# Fitting a nanobody to an exposed aromatic surface

Aromatic and aliphatic side chains on a protein's surface offer a binder something to bury, but charged neighbours and backbone groups still need water or a polar partner. That is the problem at this site on a thiamine-binding protein domain-containing protein from Cellvibrionales. Every structure and binding effect described here comes from prediction, not experiment.

Target sequence: MQVTIDVSMYPFDKEFKAPIKKFISKINLHKDLEIETFPTSTVVQGDYWEAMEAIKDTISLCNDPPEKAVYVLKVIPDYEAM

Starting nanobody: QVQLQESGGGLVQPGGSLRLSCAASGRISSDAIMSWFRQAPGKEREFVATAIGEIGATFYADSVQGRFTVSRDNAKNTVYLQMNSLKPEDTAVYYCAIRQEDEDEGLEIYWGQGTQVTVSS

Here is the predicted structure of the unmutated complex.
Amino acid sequence: MQVTIDVSMYPFDKEFKAPIKKFISKINLHKDLEIETFPTSTVVQGDYWEAMEAIKDTISLCNDPPEKAVYVLKVIPDYEAM
Amino acid sequence: QVQLQESGGGLVQPGGSLRLSCAASGRISSDAIMSWFRQAPGKEREFVATAIGEIGATFYADSVQGRFTVSRDNAKNTVYLQMNSLKPEDTAVYYCAIRQEDEDEGLEIYWGQGTQVTVSS
Repeated sequence: MQVTIDVSMYPFDKEFKAPIKKFISKINLHKDLEIETFPTSTVVQGDYWEAMEAIKDTISLCNDPPEKAVYVLKVIPDYEAM
Repeated sequence: QVQLQESGGGLVQPGGSLRLSCAASGRISSDAIMSWFRQAPGKEREFVATAIGEIGATFYADSVQGRFTVSRDNAKNTVYLQMNSLKPEDTAVYYCAIRQEDEDEGLEIYWGQGTQVTVSS
């Protein structure tokens, strides 16, 4: 199943940019997906399982050390934004 | 170019309530994140509460969960902080913050001047 996932990250700390940049850097290591970063979100497109694994793994990496944040995922099955 | 004006601070007894307001003016995105922070003397400014308009959700620091309620009036670009069951530990300057896309800089944070809340017998 092809998917497009829009991921928005909202760190709680006043120094919110570094955690976002870390997420962008780590998610872009997944070369088998189409990934594009926009000002308020990152769009991940590809196979559903691969995209969800990439997001799951990236969130885990970004929470070590722990970083209080909200991640909002908009999952659009059978859609290609890019 | 974003301006924030806090109001509603003051002196209150332990167990009392206060309602803070923060009006935002200038270029305010409908997706802007409006938050409250506080700073006690000699401490770092810390997160209190946020309203995320995109998902209609609110989030709180553990220390205020269940006592404080953040809300937002999008028509007025105003965020409120209802503070109930106040404790001496809540004594601080409370700052309103707005986080939104700046067309040149990406996401930026803008701060108000702060309003003093004092919880004391």

Residues are numbered sequentially along each chain, without an antibody numbering scheme. At the start, the nanobody's CDR1 and CDR2 loops cover the target's Tyr10, Phe12, Val70 and Val72, while CDR3 lies against its Phe16 and Lys17. All mutations are in the nanobody.

## Ile33→Leu, Arg99→Ser and Glu101→Tyr

What happens when CDR1 gets a differently branched side chain and CDR3 gives up two charges? The mutant is more likely to bind, by the model, and becomes the best design so far. Leu33 keeps the target's Tyr10 and adds Phe12 and Val70. Ser99 loses arginine's hydrogen bond to the target's Pro11 backbone and its contact with Phe16. Where glutamate met Pro39, Tyr101 lies along the target's Ser8, Met9, Tyr10 and Thr40, hydrogen-bonding to the Met9 backbone. Broader burial may explain the gain, but the pose also shifts, and no mutation can be credited alone.

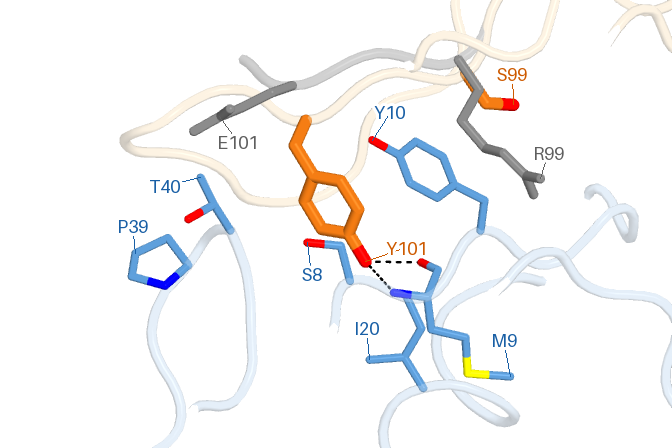
Glu101→Tyr and Arg99→Ser near the target's Met9, Tyr10 and Thr40, with the old binder overlaid on the new pose (old side chains gray, new orange, target blue). These views use one predicted model apiece and draw its polar contacts as dashes; the description keeps to bonds found in a majority of the models.

## Gln100→Tyr

How does an aromatic ring fare at this CDR3 position? It is predicted to be severely damaging. Gln100 only grazes the target's Tyr10, yet with tyrosine the model finds no reliable docking. That faint contact does not explain the loss.

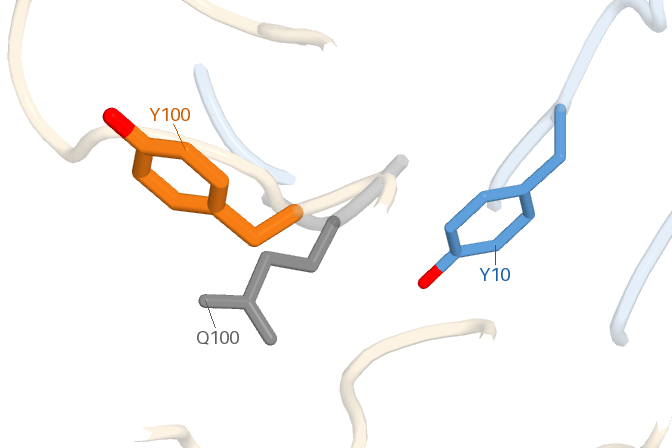
Gln100→Tyr beside the target's Tyr10.

## Ile52→Pro, Phe59→Tyr and Gly106→Arg

What comes of changing CDR2 and CDR3 together? The model makes this mutant far less likely to bind and cannot place it with confidence. Beforehand, Ile52 contacts the target's Val70, Phe59 meets Phe12 and Lys68, and Gly106 skims Pro39. Proline could distort CDR2, but any of the three might be responsible.

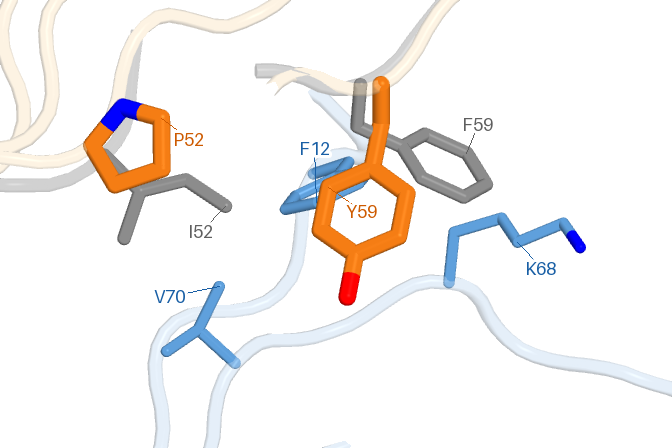
Phe59→Tyr and Ile52→Pro, overlaid on the earlier pose, near the target's Phe12, Lys68 and Val70.

## Ser99→Leu and Tyr101→Ile

Do aliphatic side chains suit these CDR3 positions? The pair is predicted to be highly damaging, leaving the pose uncertain. Ser99 has little contact to lose, whereas Tyr101 spans the target's Ser8 to Tyr10 and Thr40. Isoleucine has no side-chain donor for the Met9 backbone, a plausible cause, though leucine may also crowd the loop.

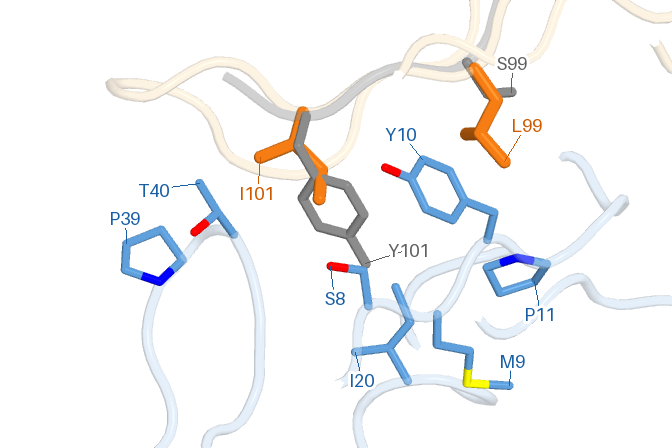
Tyr101→Ile and Ser99→Leu near the target's Met9, Tyr10 and Thr40.

## Leu33→Pro and Glu103→Arg

What about a proline in CDR1 with a charge reversal in CDR3? Binding becomes much less likely, by the model, and no dependable complex emerges. Leu33 rests against the target's Tyr10, Phe12 and Val70, while Glu103 only brushes Pro39 and Thr40. Losing leucine's nonpolar reach is one possible cause.

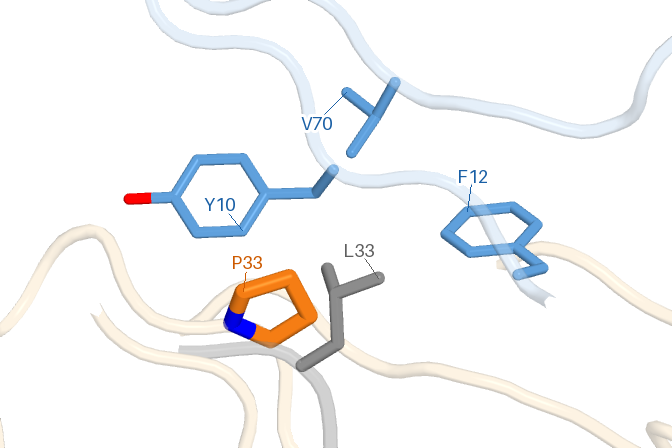
Leu33→Pro beside the target's Tyr10, Phe12 and Val70.

## Ile52→Tyr

How does CDR2 respond to a ring in place of a branched chain? The mutation is predicted to be strongly advantageous and is carried forward. Tyr52 contacts the target's Val70, as isoleucine did. Nearby, the nanobody's Tyr60 gains a backbone hydrogen bond to the target's Lys68, while Phe59 loses contact with that lysine. The flat ring may cover the valine better and reseat the loop, though these modest changes only partly explain so large a gain.

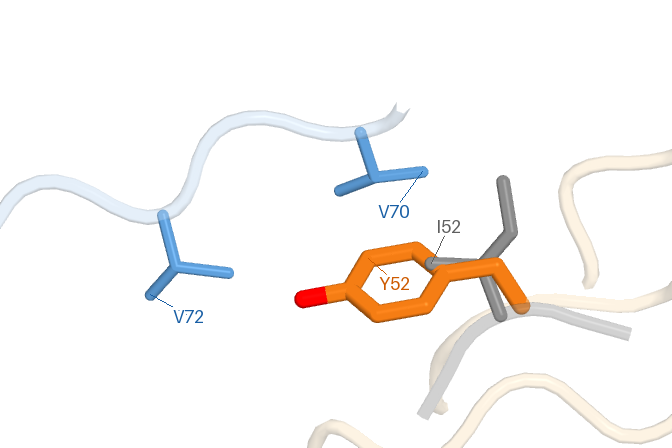
Ile52→Tyr beside the target's Val70 and Val72.

## Gly106→Ala

What does one added methyl group do in CDR3? It leaves the nanobody far less likely to bind, by the model. Both residues make only glancing contact with the target's Pro39, so the contacts offer no explanation. The loop may favor a backbone shape that comes most easily to glycine.

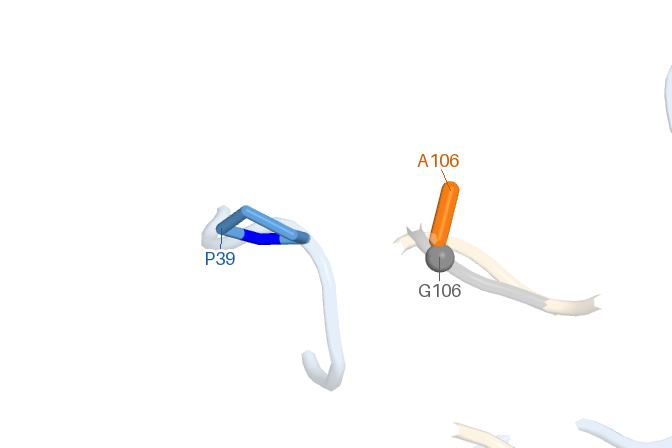
Gly106→Ala near the target's Pro39.

## Leu107→Pro and Ile109→Met

What follows from exchanging two nonpolar CDR3 residues? The change is predicted to be advantageous, giving a new best design so far. Pro107 keeps the target's Phe16 and Ile20 and trades Tyr10 for Lys17. Met109, like isoleucine, lies against the target's Lys14 and Phe16, and the nanobody's Ser99 now reaches Phe16 too. Proline may steady the loop while flexible methionine adapts to the aromatic ring, but their effects cannot be separated.

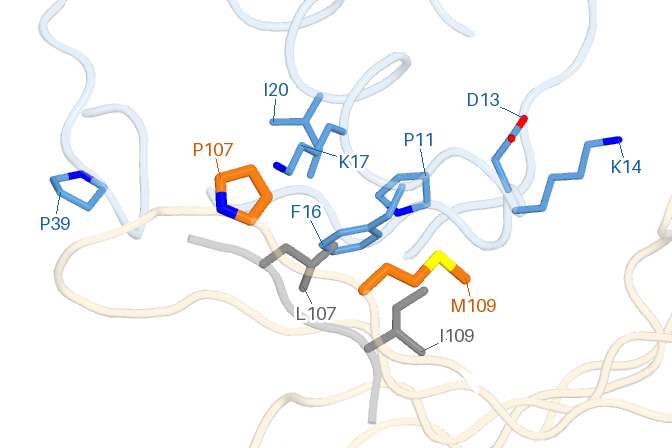
Leu107→Pro and Ile109→Met near the target's Lys14, Phe16, Lys17 and Ile20.

## Phe59→Ile and Gln100→Trp

Can CDR2 give up a ring while CDR3 gains one? The predicted damage is severe, with no trustworthy binding arrangement. Phe59 covers the target's Phe12 and Val70, which isoleucine might do less well. Gln100 hardly meets Tyr10 and Phe16, but tyrosine there was already very costly, so tryptophan is equally suspect.

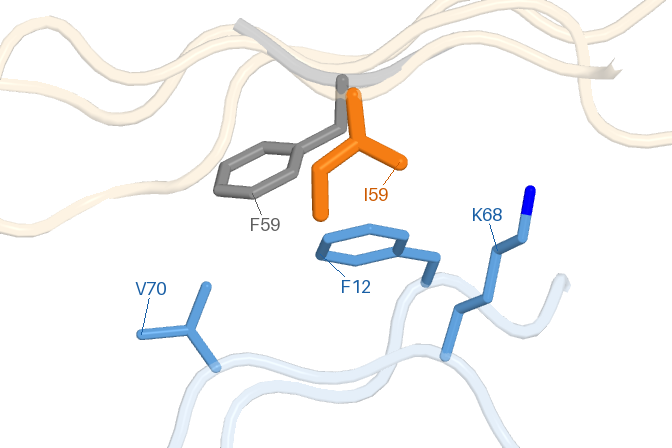
Phe59→Ile, overlaid on the earlier pose, near the target's Phe12, Lys68 and Val70.

## Tyr52→Arg and Glu108→Arg

How do two arginines affect the interface? By the model, this mutant is much less likely to bind, and its position is unresolved. Tyr52 by now covers the target's Val70 and Val72, poor partners for a charge. Glu108 sits loosely by Phe16 and Lys17, where arginine could be repelled by the target's lysine.

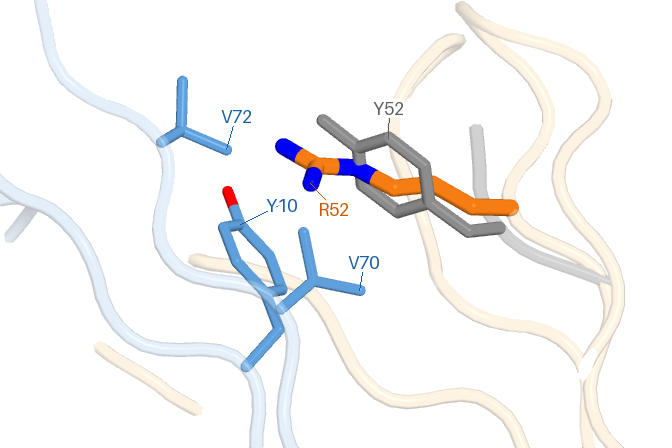
Tyr52→Arg, overlaid on the earlier pose, near the target's Tyr10, Val70 and Val72.

## Leu33→Val, Ser99→Thr and Pro107→Thr

What is the effect of three β-branched side chains? Together they are predicted to be very damaging, and no convincing pose remains. Leu33 contacts the target's Tyr10 and Phe12, Ser99 its Phe16, and Pro107 its Phe16, Lys17 and Ile20. Shorter valine may fall short of the rings, and the threonines may reshape CDR3.

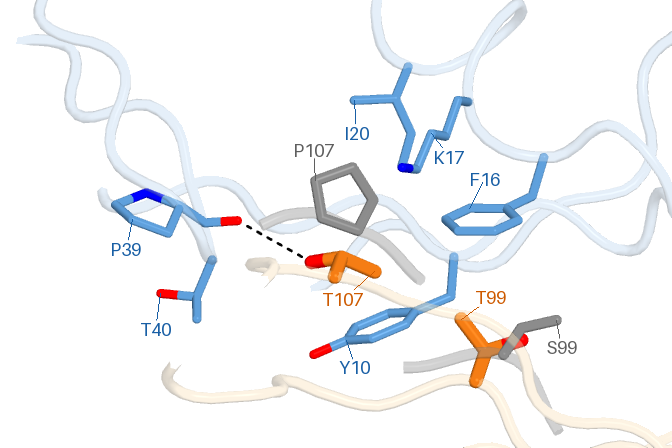
Pro107→Thr and Ser99→Thr near the target's Tyr10, Phe16, Lys17 and Ile20.

## Asp102→Gly and Glu103→Asp

Does shortening these acidic CDR3 residues matter? The mutant is less likely to bind, by the model. Both positions stay on the fringe of the target's Pro39 and Thr40, so the contacts do not account for the decline. Glycine may loosen the loop.

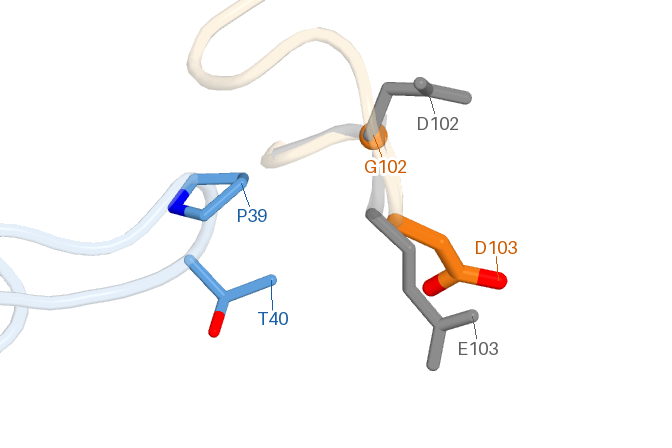
Asp102→Gly and Glu103→Asp near the target's Pro39 and Thr40.

## Gln100→Lys

How does a flexible positive side chain compare with glutamine? Lysine is predicted to be highly damaging. It still grazes the target's Phe16 but no longer Tyr10, and the nanobody's Asp31 also loses Tyr10. Since the ring-bearing mutants fare badly too, glutamine may help organize the nanobody's own loops.

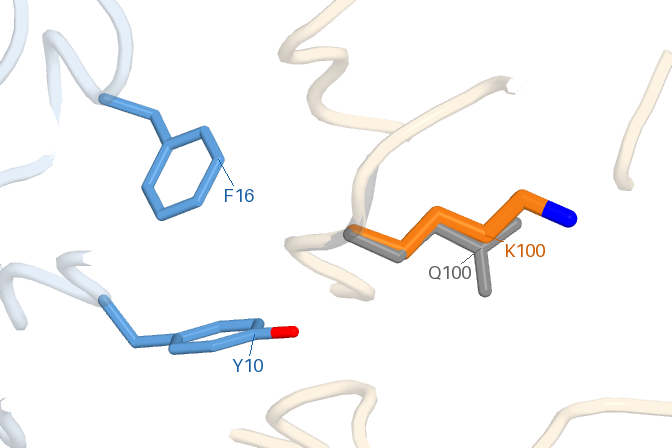
Gln100→Lys near the target's Tyr10 and Phe16.

## Tyr101→Arg

What if arginine takes over from this CDR3 tyrosine? The mutation is predicted to be tolerated, with no clear gain, so tyrosine stays. Arg101 keeps the hydrogen bond to the target's Met9 backbone and contact with Tyr10, Ile20 and Thr40. It adds hydrogen bonds to the target's Pro39 and Thr40 and reaches Phe16, while the nanobody's Pro107 loses Lys17. A long side chain with a flat, hydrogen-donating end seems to be what both residues supply.

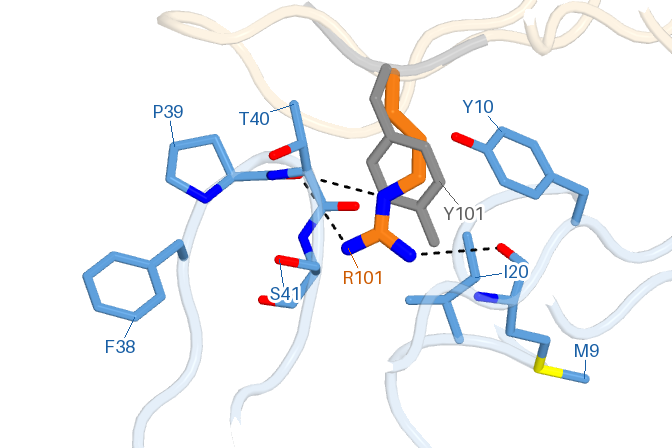
Tyr101→Arg among the target's Met9, Tyr10, Ile20, Pro39 and Thr40.

## Asp102→Asn

Is the charge at this CDR3 position important? The model finds the mutant about as likely to bind, and aspartate is retained. Either residue only skims the target's Pro39 and Thr40, so the charge appears dispensable. The nanobody's Tyr52 gains contact with the target's Tyr10, without evident benefit.

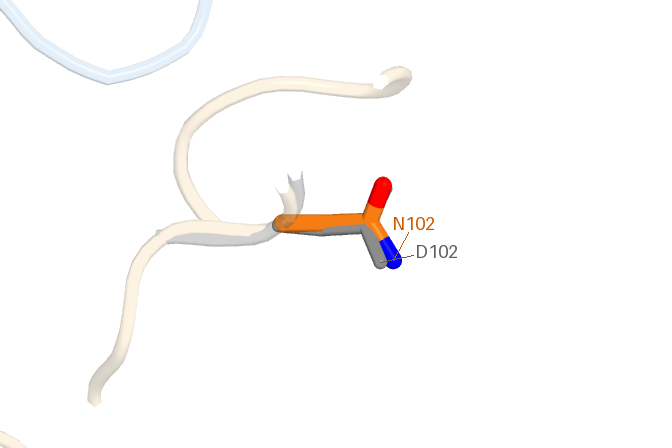
Asp102→Asn, with no target residue close enough to be drawn.

## Glu108→Asp and Met109→Glu

How does a more acidic end to CDR3 fare near the target's lysines? It is predicted to be severely damaging, with no credible docking. Glu108 makes little contact, but Met109 rests against the target's Lys14 and Phe16. Burying a carboxylate beside that ring may cost more than the lysine repays, though aspartate could contribute.

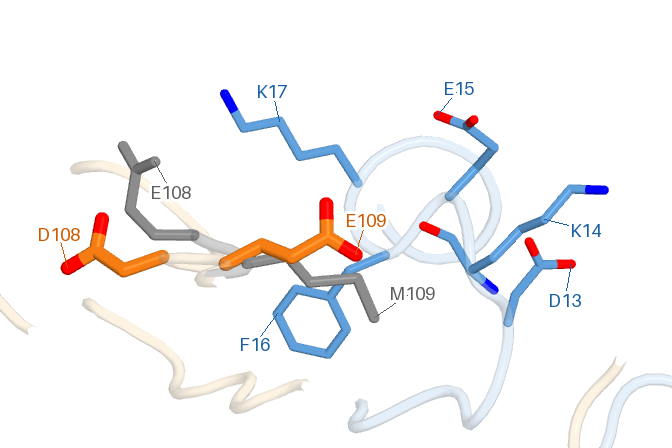
Met109→Glu and Glu108→Asp, overlaid on the earlier pose, near the target's Lys14, Phe16 and Lys17.

## Gly106→Tyr and Pro107→Met

What do larger side chains do at these neighbouring CDR3 positions? They make binding less likely, by the model. Tyr106 now makes real contact with the target's Pro39, and Met107 keeps Phe16 and Ile20 while trading Lys17 for Tyr10 and Pro11. Elsewhere, Phe59 loses the target's Val70 and Ser99 loses Phe16. Replacing the glycine–proline pair may disturb the loop, although this costs less than alanine did, so bulk alone is not the explanation.

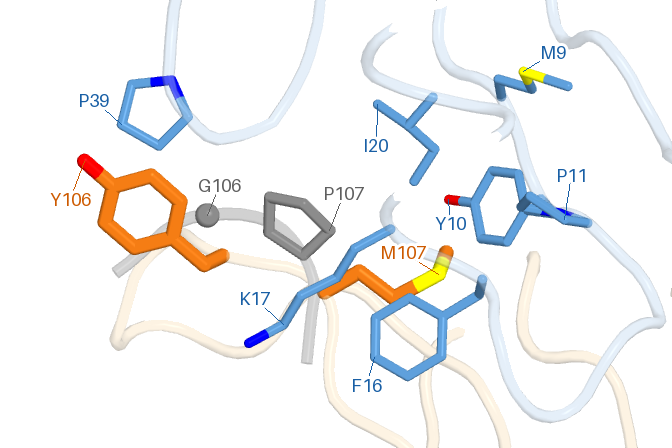
Pro107→Met and Gly106→Tyr near the target's Tyr10, Phe16, Ile20 and Pro39.

## What this target wants from a binder

The best design overall combines Ile33→Leu, Ile52→Tyr, Arg99→Ser, Glu101→Tyr, Leu107→Pro and Ile109→Met. By the model, it is far more likely to bind than the starting nanobody, and its interface is predicted with confidence.

Final nanobody: QVQLQESGGGLVQPGGSLRLSCAASGRISSDALMSWFRQAPGKEREFVATAYGEIGATFYADSVQGRFTVSRDNAKNTVYLQMNSLKPEDTAVYYCAISQYDEDEGPEMYWGQGTQVTVSS

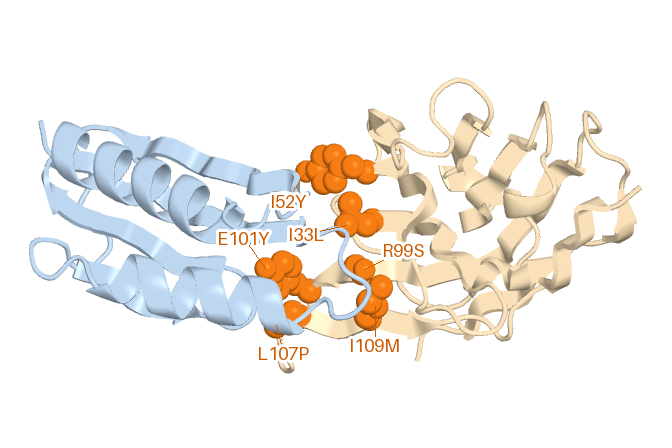
The whole final complex, with the target pale blue, the binder pale orange and side chains that differ from the start as orange spheres.

The predictions favor nonpolar cover for the target's Tyr10, Phe12, Val70 and Val72, supplied by the nanobody's Leu33, Tyr52 and Phe59. Tyrosine at 52 is the only gain traced to a single mutation. Around the target's Phe16, they favor small Ser99 with nonpolar Pro107 and Met109, each introduced alongside other changes. Position 101 suits a long donor, tyrosine or arginine, that reaches the target's Met9 backbone. The framework completes the modelled interface: Phe47 meets the target's Phe12, Glu44 forms a salt bridge with its Lys14, and Tyr60 hydrogen-bonds to its Lys68.

The predictions also favor keeping Gln100 and Gly106 despite their slight contacts, while position 102 accepts aspartate or asparagine. They argue against charge at 52 or 109, proline at 33 or 52, and a shorter side chain at 33 or 59, although those warnings all come from combined mutations.